# Mutating a minibinder against a RusA family endonuclease

Target sequence: MILLPYPISTNRYWRTFRGMTVVSKEAKAYKEQVAQIAQLSGCIKHNGDVSIDITLYPKRNKDGSPNAKVMDLDNCLKVVLDALQGVAYDNDKQIKRINARYGQEPKDGGAVFVVIEAFQAV

Starting binder sequence: SEARRLYGIFRIAFFAGDGEMLDDARRFARSESEKELIDRIKEVVESAKTSEEKRRRLRKIASEEKAEKGAREIEFYRRSQQ

Predicted starting complex, target first:
């Protein structure tokens, strides 16, 4: 189980340069943080198919309430799953199940809770 | 490894403000000893009156589990992310 920093927006993660989509400087920094935290937390790179559980916790406002401008779950998935490539799996085709939800309790700076397990088809 | 599993659990512990994140962690625990550790952490998180009391009691649990170095790294990393 891995607790990651709140992701940067897709617009900040991928930028357009001369008609090409490129990984931004901010994205490279986020990927480095993800890789370090995942390795420290016992994440292994899976050679087979994987199941992924993701919970996105909103940022905490000054008054303690959850920030209403929480990132869309699909944008959270795009960024987090890209950042885990080369860390938890080599190819996103290995991802056979995704469960994603919002967490209720706000966190200072927000957070993403991630669990990656071997996928076992029934 | 056990040490890496403990790092992940203590990282969750220091970020938790209530039981929700710890309930998620317990669902995905790999052993009864991990569940027992998470239950001890949850009691601290839910009963501590201040952030300083919470951190102090969590550091004590980490010391008992021989995870104190990892816990100190977690606290340093958290502060640098603000």
């Amino acid at each position: 189980m891995i607790l990651l920093p709140y992701p940067i927006s897709t617009n900040r993660y991928w930028r357009t340069f001369r008609g090409m989509t490129v990984v931004s400087k901010e994205a490279k920094a986020y990927k480095e943080q993800v890789a370090q935290i995942a390795q420290l937390s016992g994440c292994i790179k899976h050679n087979g198919d994987v199941s992924i559980d993701i919970t996105l916790y909103p940022k905490r406002n000054k008054d303690g309430s959850p920030n209403a401008k929480v990132m869309d779950l699909d944008n959270c998935l795009k960024v987090v799953l890209d950042a885990l490539q080369g860390v938890a799996y080599d190819n996103d085709k290995q991802i056979k199940r995704i469960n994603a939800r919002y967490g209720q309790e706000p966190k200072d700076g927000g957070a993403v809770f991630v669990v990656i397990e071997a996928f076992q088809a029934v | 490894s056990e040490a890496r599993r403990l790092y992940g659990i203590f990282r969750i512990a220091f970020f938790a403000g209530d039981g929700e994140m710890l309930d998620d962690a317990r669902r995905f625990a790999r052993s009864e000893s991990e569940k027992e550790l998470i239950d001890r952490i949850k009691e601290v998180v839910e009963s501590a009156k201040t952030s300083e009391e919470k951190r102090r009691r969590l550091r004590k649990i980490a010391s008992e589990e021989k995870a104190e170095k990892g816990a100190r790294e977690i606290e340093f990393y958290r502060r640098s992310q603000q």

The target was a RusA family crossover junction endodeoxyribonuclease from Neisseriaceae, and the binder had 82 residues. The site spanned the target's N-terminus (Met1, Leu3), a helix (Ile37, Leu40, Ser41), a strand surface (Asp53, Tyr57, Arg101, Phe113, Val115) and a loop (Gln104, Glu105, Lys107). The binder's first helix lay along the N-terminus and helix, its second covered the strands, and the turn between them met the loop.

Every structure and binding effect described here was computed, not measured.

## 1. Position 17

Proline in place of Gly17, in the binder's turn, made no appreciable predicted difference and was not kept. The backbone hydrogen bond to target Glu105 disappeared, while binder Ala16 met target Lys107 and hydrophobic contacts shifted. Gains and losses may have cancelled.

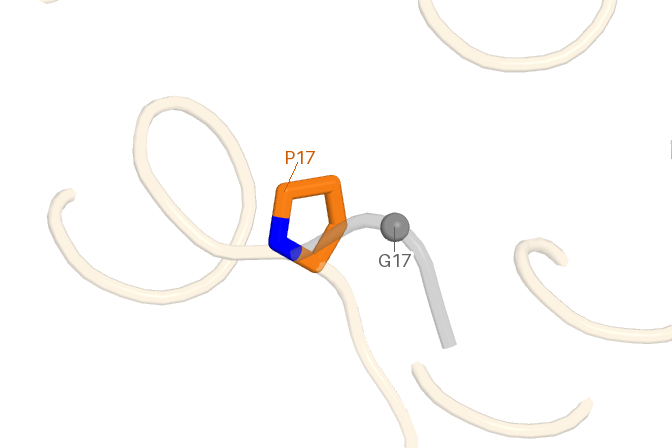
Proline in place of Gly17, with the old binder overlaid on the new pose and no target residue near enough to draw; close-ups show old side chains gray, new ones orange and target residues blue. The close-ups each come from a single predicted structure, whose polar contacts are dashed; the text counts only contacts that most of the models share.

## 2. Position 15

Glutamate in place of Phe15, in the first helix, gave a predicted gain and was carried forward. Both side chains rested against target Leu3, so the contacts did not explain the difference. A negative charge may have suited nearby target Lys107, although no steady salt bridge appeared.

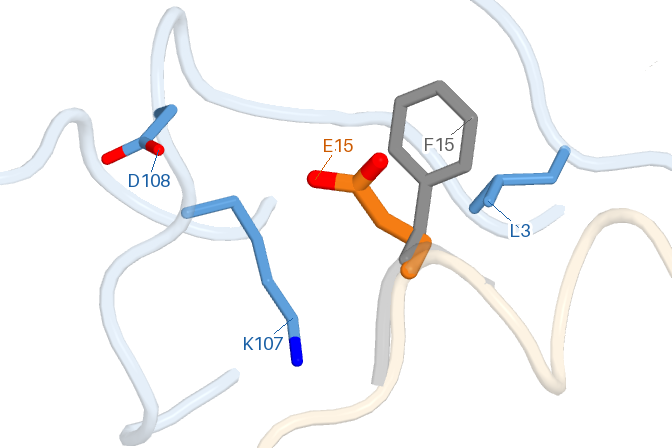
Glutamate in place of Phe15, with target Leu3, Lys107 and Asp108.

## 3. Positions 18 and 62

With serine in place of Asp18 and tyrosine in place of Ala62, the design was superior by the score and became the best design so far. In the turn, Asp18 had held its negative charge close to target Glu105. Serine kept the backbone hydrogen bond to that glutamate and added another, while binder Glu15 gained a backbone hydrogen bond to target Lys107. Relief of repulsion was a plausible cause, but Tyr62, away from the interface in the fourth helix, was not tested separately.

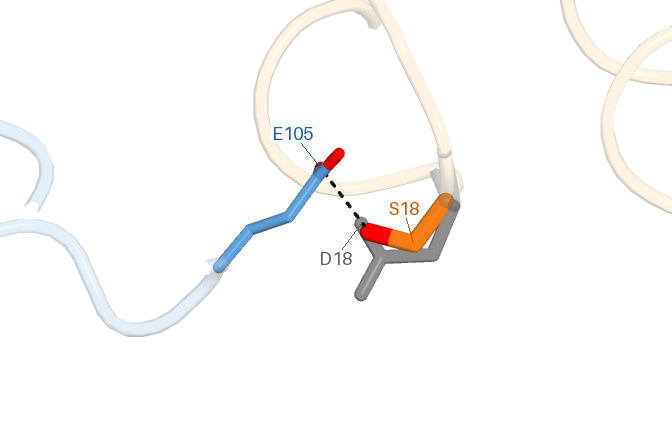
Serine in place of Asp18, with target Glu105.

## 4. Positions 24 and 25

Methionine in place of Asp24 and tryptophan in place of Ala25, both in the second helix, brought a large predicted loss and were dropped. The binder could no longer be placed reliably. Asp24 had hydrogen-bonded to target Tyr57 and formed a salt bridge with Arg101, while Ala25 had touched target Met1. Lost charge pairing, crowding by tryptophan, or both could have been responsible.

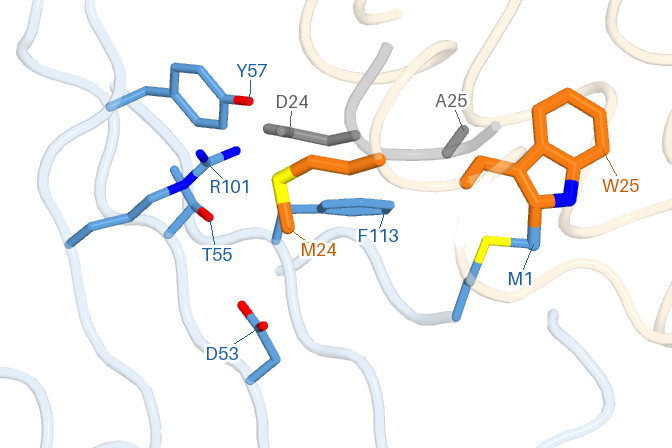
Methionine in place of Asp24 and tryptophan in place of Ala25, with target Met1, Tyr57, Arg101 and Phe113.

## 5. Position 5

Phenylalanine in place of Arg5 left the design much less likely to bind, by the model, and was discarded. This first-helix arginine had only grazed target Met1 and Ser41, and the ring found no lasting partner. Binder Glu15 lost its backbone bond to target Lys107, but such modest changes hardly explained the outcome.

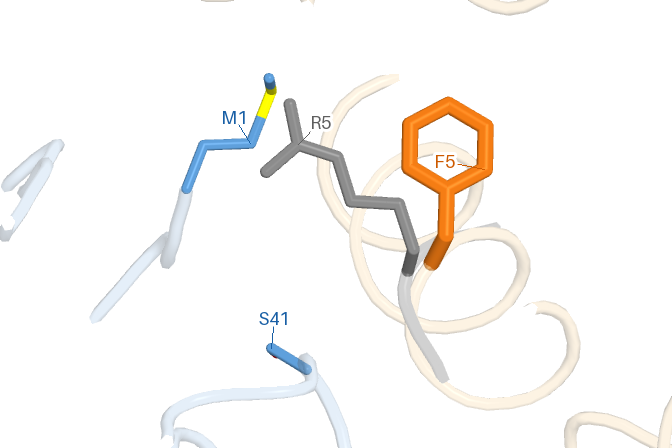
Phenylalanine in place of Arg5, with target Met1 and Ser41.

## 6. Positions 4 and 7

Lysine in place of Arg4, together with glutamate in place of Tyr7, was computed to be strongly unfavorable and was not kept. Both original first-helix residues had lain against target Leu40. Lysine retained only target Gly42, and glutamate scarcely reached the leucine. Binder Arg11 also lost its hydrogen bond to the backbone of target Leu3, suggesting that uncovering Leu40 loosened the helix further along.

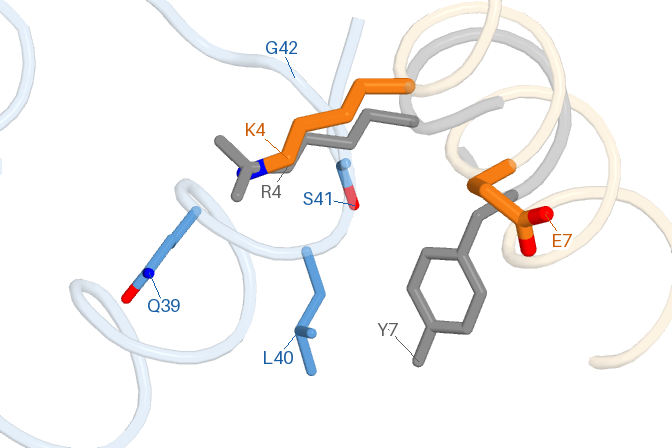
Lysine in place of Arg4 and glutamate in place of Tyr7, with target Gln39, Leu40, Ser41 and Gly42.

## 7. Position 7

Tryptophan in place of Tyr7 scored about level with the best design so far, which stood. The larger ring still covered target Leu40 and also reached Ser41. Either aromatic side chain apparently offered enough surface for this shallow contact.

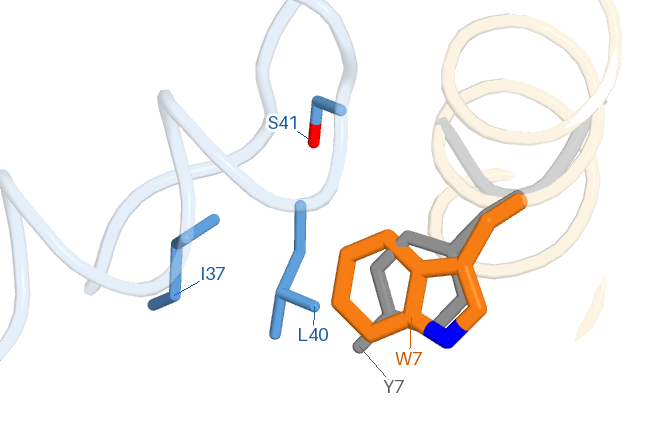
Tryptophan in place of Tyr7, with target Ile37, Leu40 and Ser41.

## 8. Position 24

Glutamate in place of Asp24 was computed to be neutral and was not adopted. The longer acid kept the salt bridge to target Arg101 and the contact with Phe113, but hydrogen-bonded to Thr55 instead of Tyr57. Binder Glu20 lost its own bridge to Arg101. Charge at position 24 seemed to matter more than exact reach.

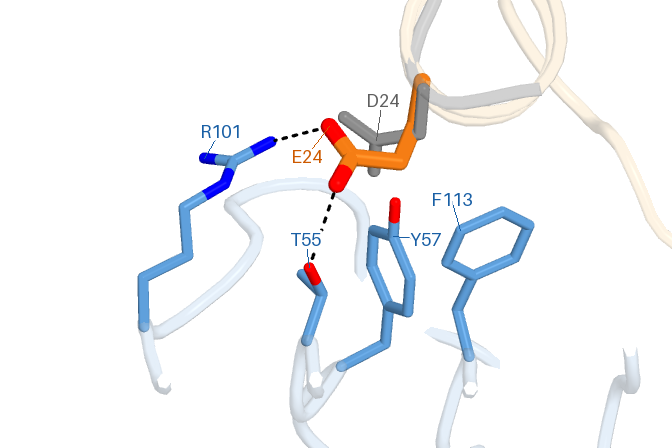
Glutamate in place of Asp24, with target Thr55, Tyr57, Arg101 and Phe113.

## 9. Positions 12 and 29

Phenylalanine in place of Ile12 and glycine in place of Ala29 made the design far inferior by the score, and both were dropped. Ile12, in the first helix, had nestled among target Met1, Leu3 and Phe113. The ring lost Met1, and binder Arg11 and Glu15 lost interactions with target Leu3. Bulk may have displaced the helix, though glycine could also have loosened the loop after the second helix.

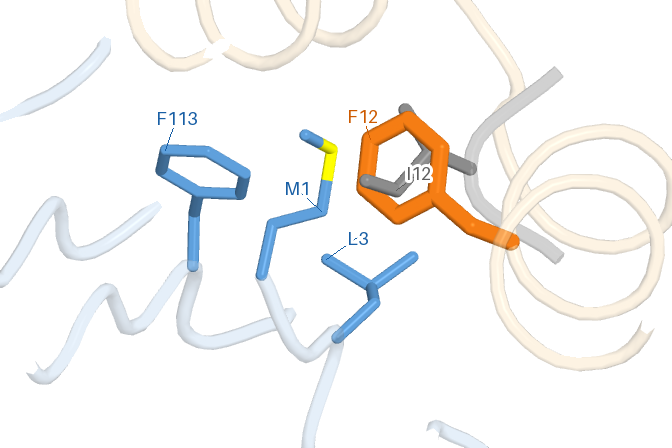
Phenylalanine in place of Ile12, with target Met1, Leu3 and Phe113.

## 10. Positions 11 and 27

Lysine in place of Arg11 and histidine in place of Arg27 produced a predicted loss and were set aside. Lysine preserved the first helix's hydrogen bond to the backbone of target Leu3 and its contact with Ile37, but no longer packed against Leu3. Position 27, in the second helix, had no steady partner either way. Reduced packing was a possible cause, though neither mutation was isolated.

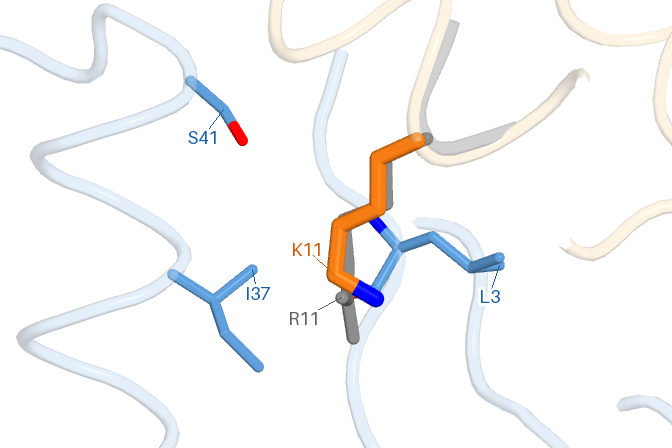
Lysine in place of Arg11, with target Leu3, Ile37 and Ser41.

## 11. Positions 24 and 28

With phenylalanine in place of Asp24 and aspartate in place of Phe28, the design was far less likely to bind, by the model, and was discarded. No dependable complex emerged. The exchange removed the acid facing target Arg101 and put one where the second helix's ring had covered target Phe113, Val115 and Asp53. Both positions probably became chemically mismatched.

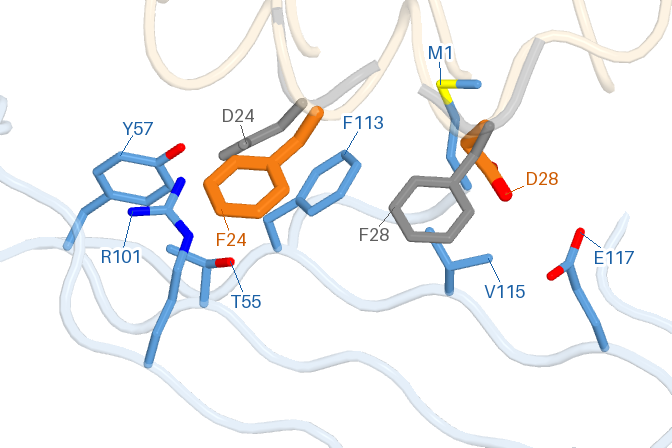
Phenylalanine in place of Asp24 and aspartate in place of Phe28, overlaid on the earlier pose, with target Tyr57, Arg101, Phe113 and Val115.

## 12. Position 9

Phenylalanine in place of Ile9, in the first helix, caused a large predicted loss and was not kept. Isoleucine had only brushed target Met1, whereas the ring packed against it. The added contact did not account for the loss; the binder's own packing may have suffered.

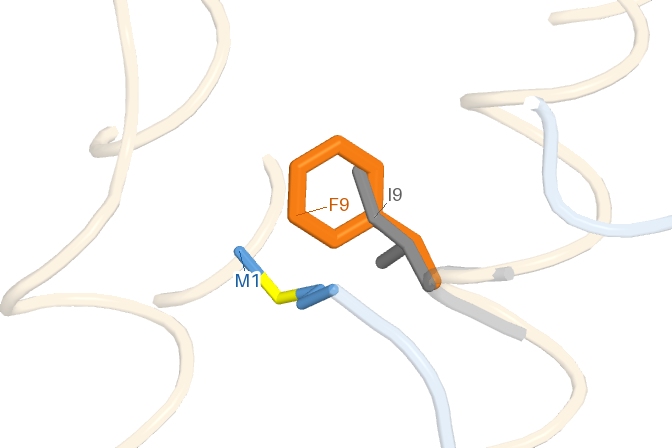
Phenylalanine in place of Ile9, with target Met1.

## 13. Positions 4 and 28

Proline in place of Arg4 and lysine in place of Phe28 were computed to be very unfavorable and were dropped. The binder's placement became uncertain. Proline could have disturbed the first helix beside target Leu40 and Gly42, while lysine brought a charge to hydrophobic target Phe113 and Val115. Either might have sufficed.

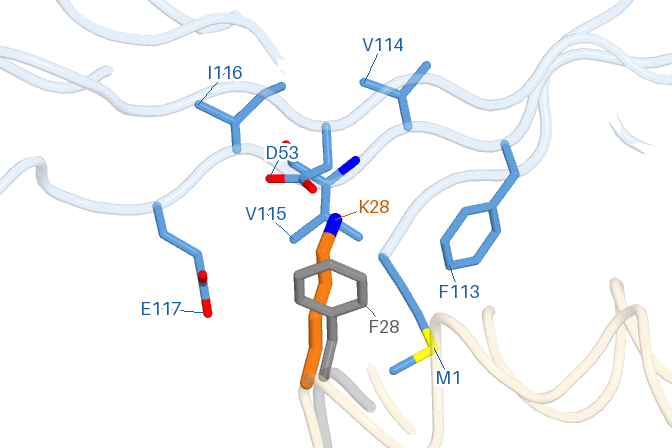
Lysine in place of Phe28, overlaid on the earlier pose, with target Asp53, Phe113 and Val115.

## 14. Positions 25 and 34

Isoleucine in place of Ala25, with histidine in place of Glu34, was much inferior by the score and was discarded. Again the model found no convincing arrangement. Ala25 had sat against target Met1, which Glu34, in the third helix, only skimmed. As in trial 4, a larger residue 25 may not have fitted, but both trials included another mutation.

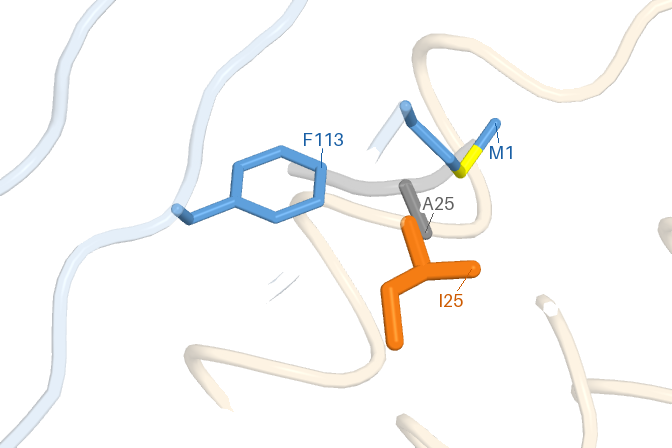
Isoleucine in place of Ala25, with target Met1 and Phe113.

## 15. Positions 8 and 17

Asparagine in place of Gly8 and tyrosine in place of Gly17 led to a large predicted loss and were not retained. Asparagine, in the first helix, added hydrogen bonds to target Ser41 and the Met1 backbone. Tyrosine kept the backbone bond to target Glu105 and reached Arg60 and Asp108. However, binder Ile12 lost target Phe113, so the added bulk may have eased the helix off its hydrophobic seat.

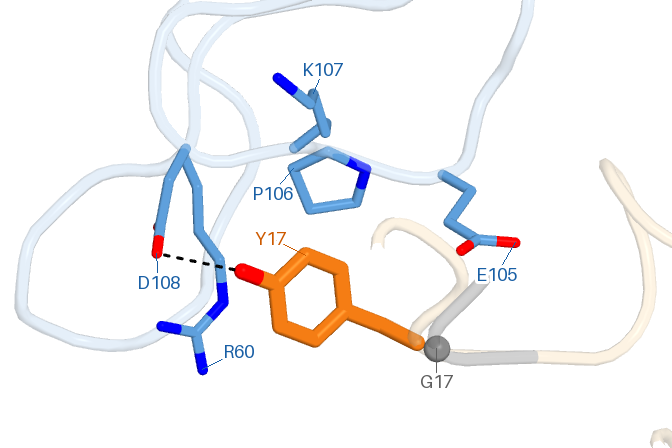
Tyrosine in place of Gly17, with target Arg60, Glu105, Lys107 and Asp108.

## 16. Positions 9 and 34

Leucine in place of Ile9 and arginine in place of Glu34 made the design much less likely to bind, by the model, and were dropped. Both positions lost their marginal contact with target Met1, which seemed too little to explain the result. Together with trial 12, this hinted that isoleucine's shape mattered within the binder.

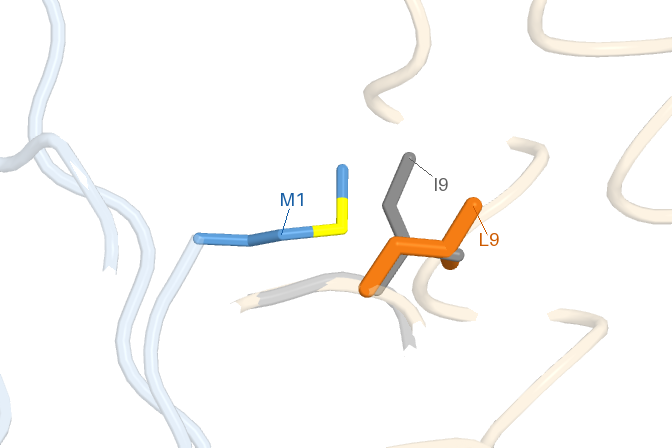
Leucine in place of Ile9, with target Met1.

## 17. Positions 17 and 20

Proline in place of Gly17 and leucine in place of Glu20 gave a predicted gain and were kept. At the start of the second helix, Glu20 had bridged to target Arg101 and hydrogen-bonded to the Gln104 and Glu105 backbone, but had also crowded Glu105 with like charge. Leucine simply lay against Glu105. Proline traded glycine's backbone bond for packing against target Glu105 and Lys107, and binder Glu15 formed a salt bridge with Lys107. Removing repulsion may have outweighed the lost bonds. Proline alone had been neutral in trial 1, but in a different background, so the credit remained shared.

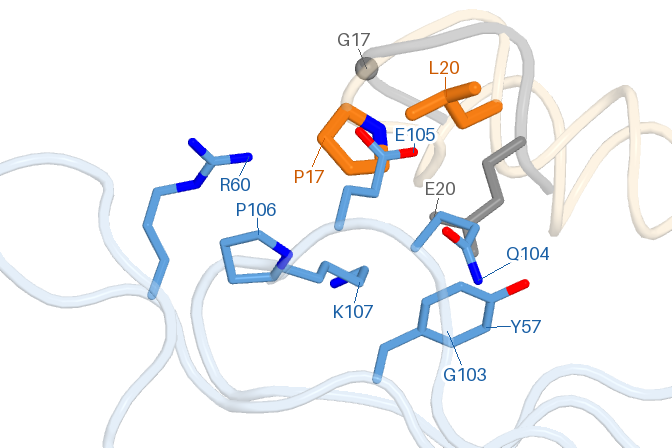
Proline in place of Gly17 and leucine in place of Glu20, with target Tyr57, Gln104, Glu105 and Lys107.

## The resulting design

The best design overall came from trial 17 and carried Glu15, Pro17, Ser18, Leu20 and Tyr62. It showed a large predicted gain over the start, with a confidently modelled interface.

Final sequence: SEARRLYGIFRIAFEAPSGLMLDDARRFARSESEKELIDRIKEVVESAKTSEEKRRRLRKIYSEEKAEKGAREIEFYRRSQQ

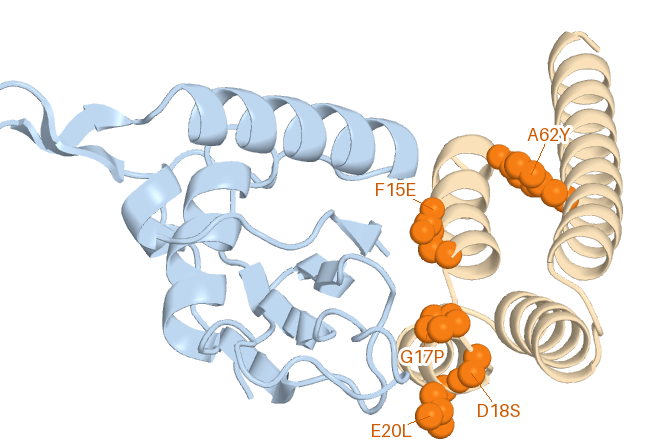
The final complex, with the target pale blue, the binder pale orange and the side chains that differ from the start as orange spheres.

## What the target wants

Along the first helix, the predictions favored Arg4 and an aromatic residue 7 over target Leu40, Arg11 at the target's Leu3 backbone, and Ile12 among target Met1, Leu3 and Phe113. On the second, they favored an acid at 24 facing target Arg101, a small residue at 25, and Phe28 over target Phe113 and Val115. Many of these preferences rested on paired mutations.

Around the turn, the predictions favored an acid at 15 near target Lys107 and uncharged residues at 17, 18 and 20 beside target Glu105. They argued against like charge near that glutamate, charged replacements for the aromatic residues, and added bulk around target Met1. Even the peripheral binder residues Arg5 and Ile9 were best left alone, and extra contacts were no guarantee of a predicted gain.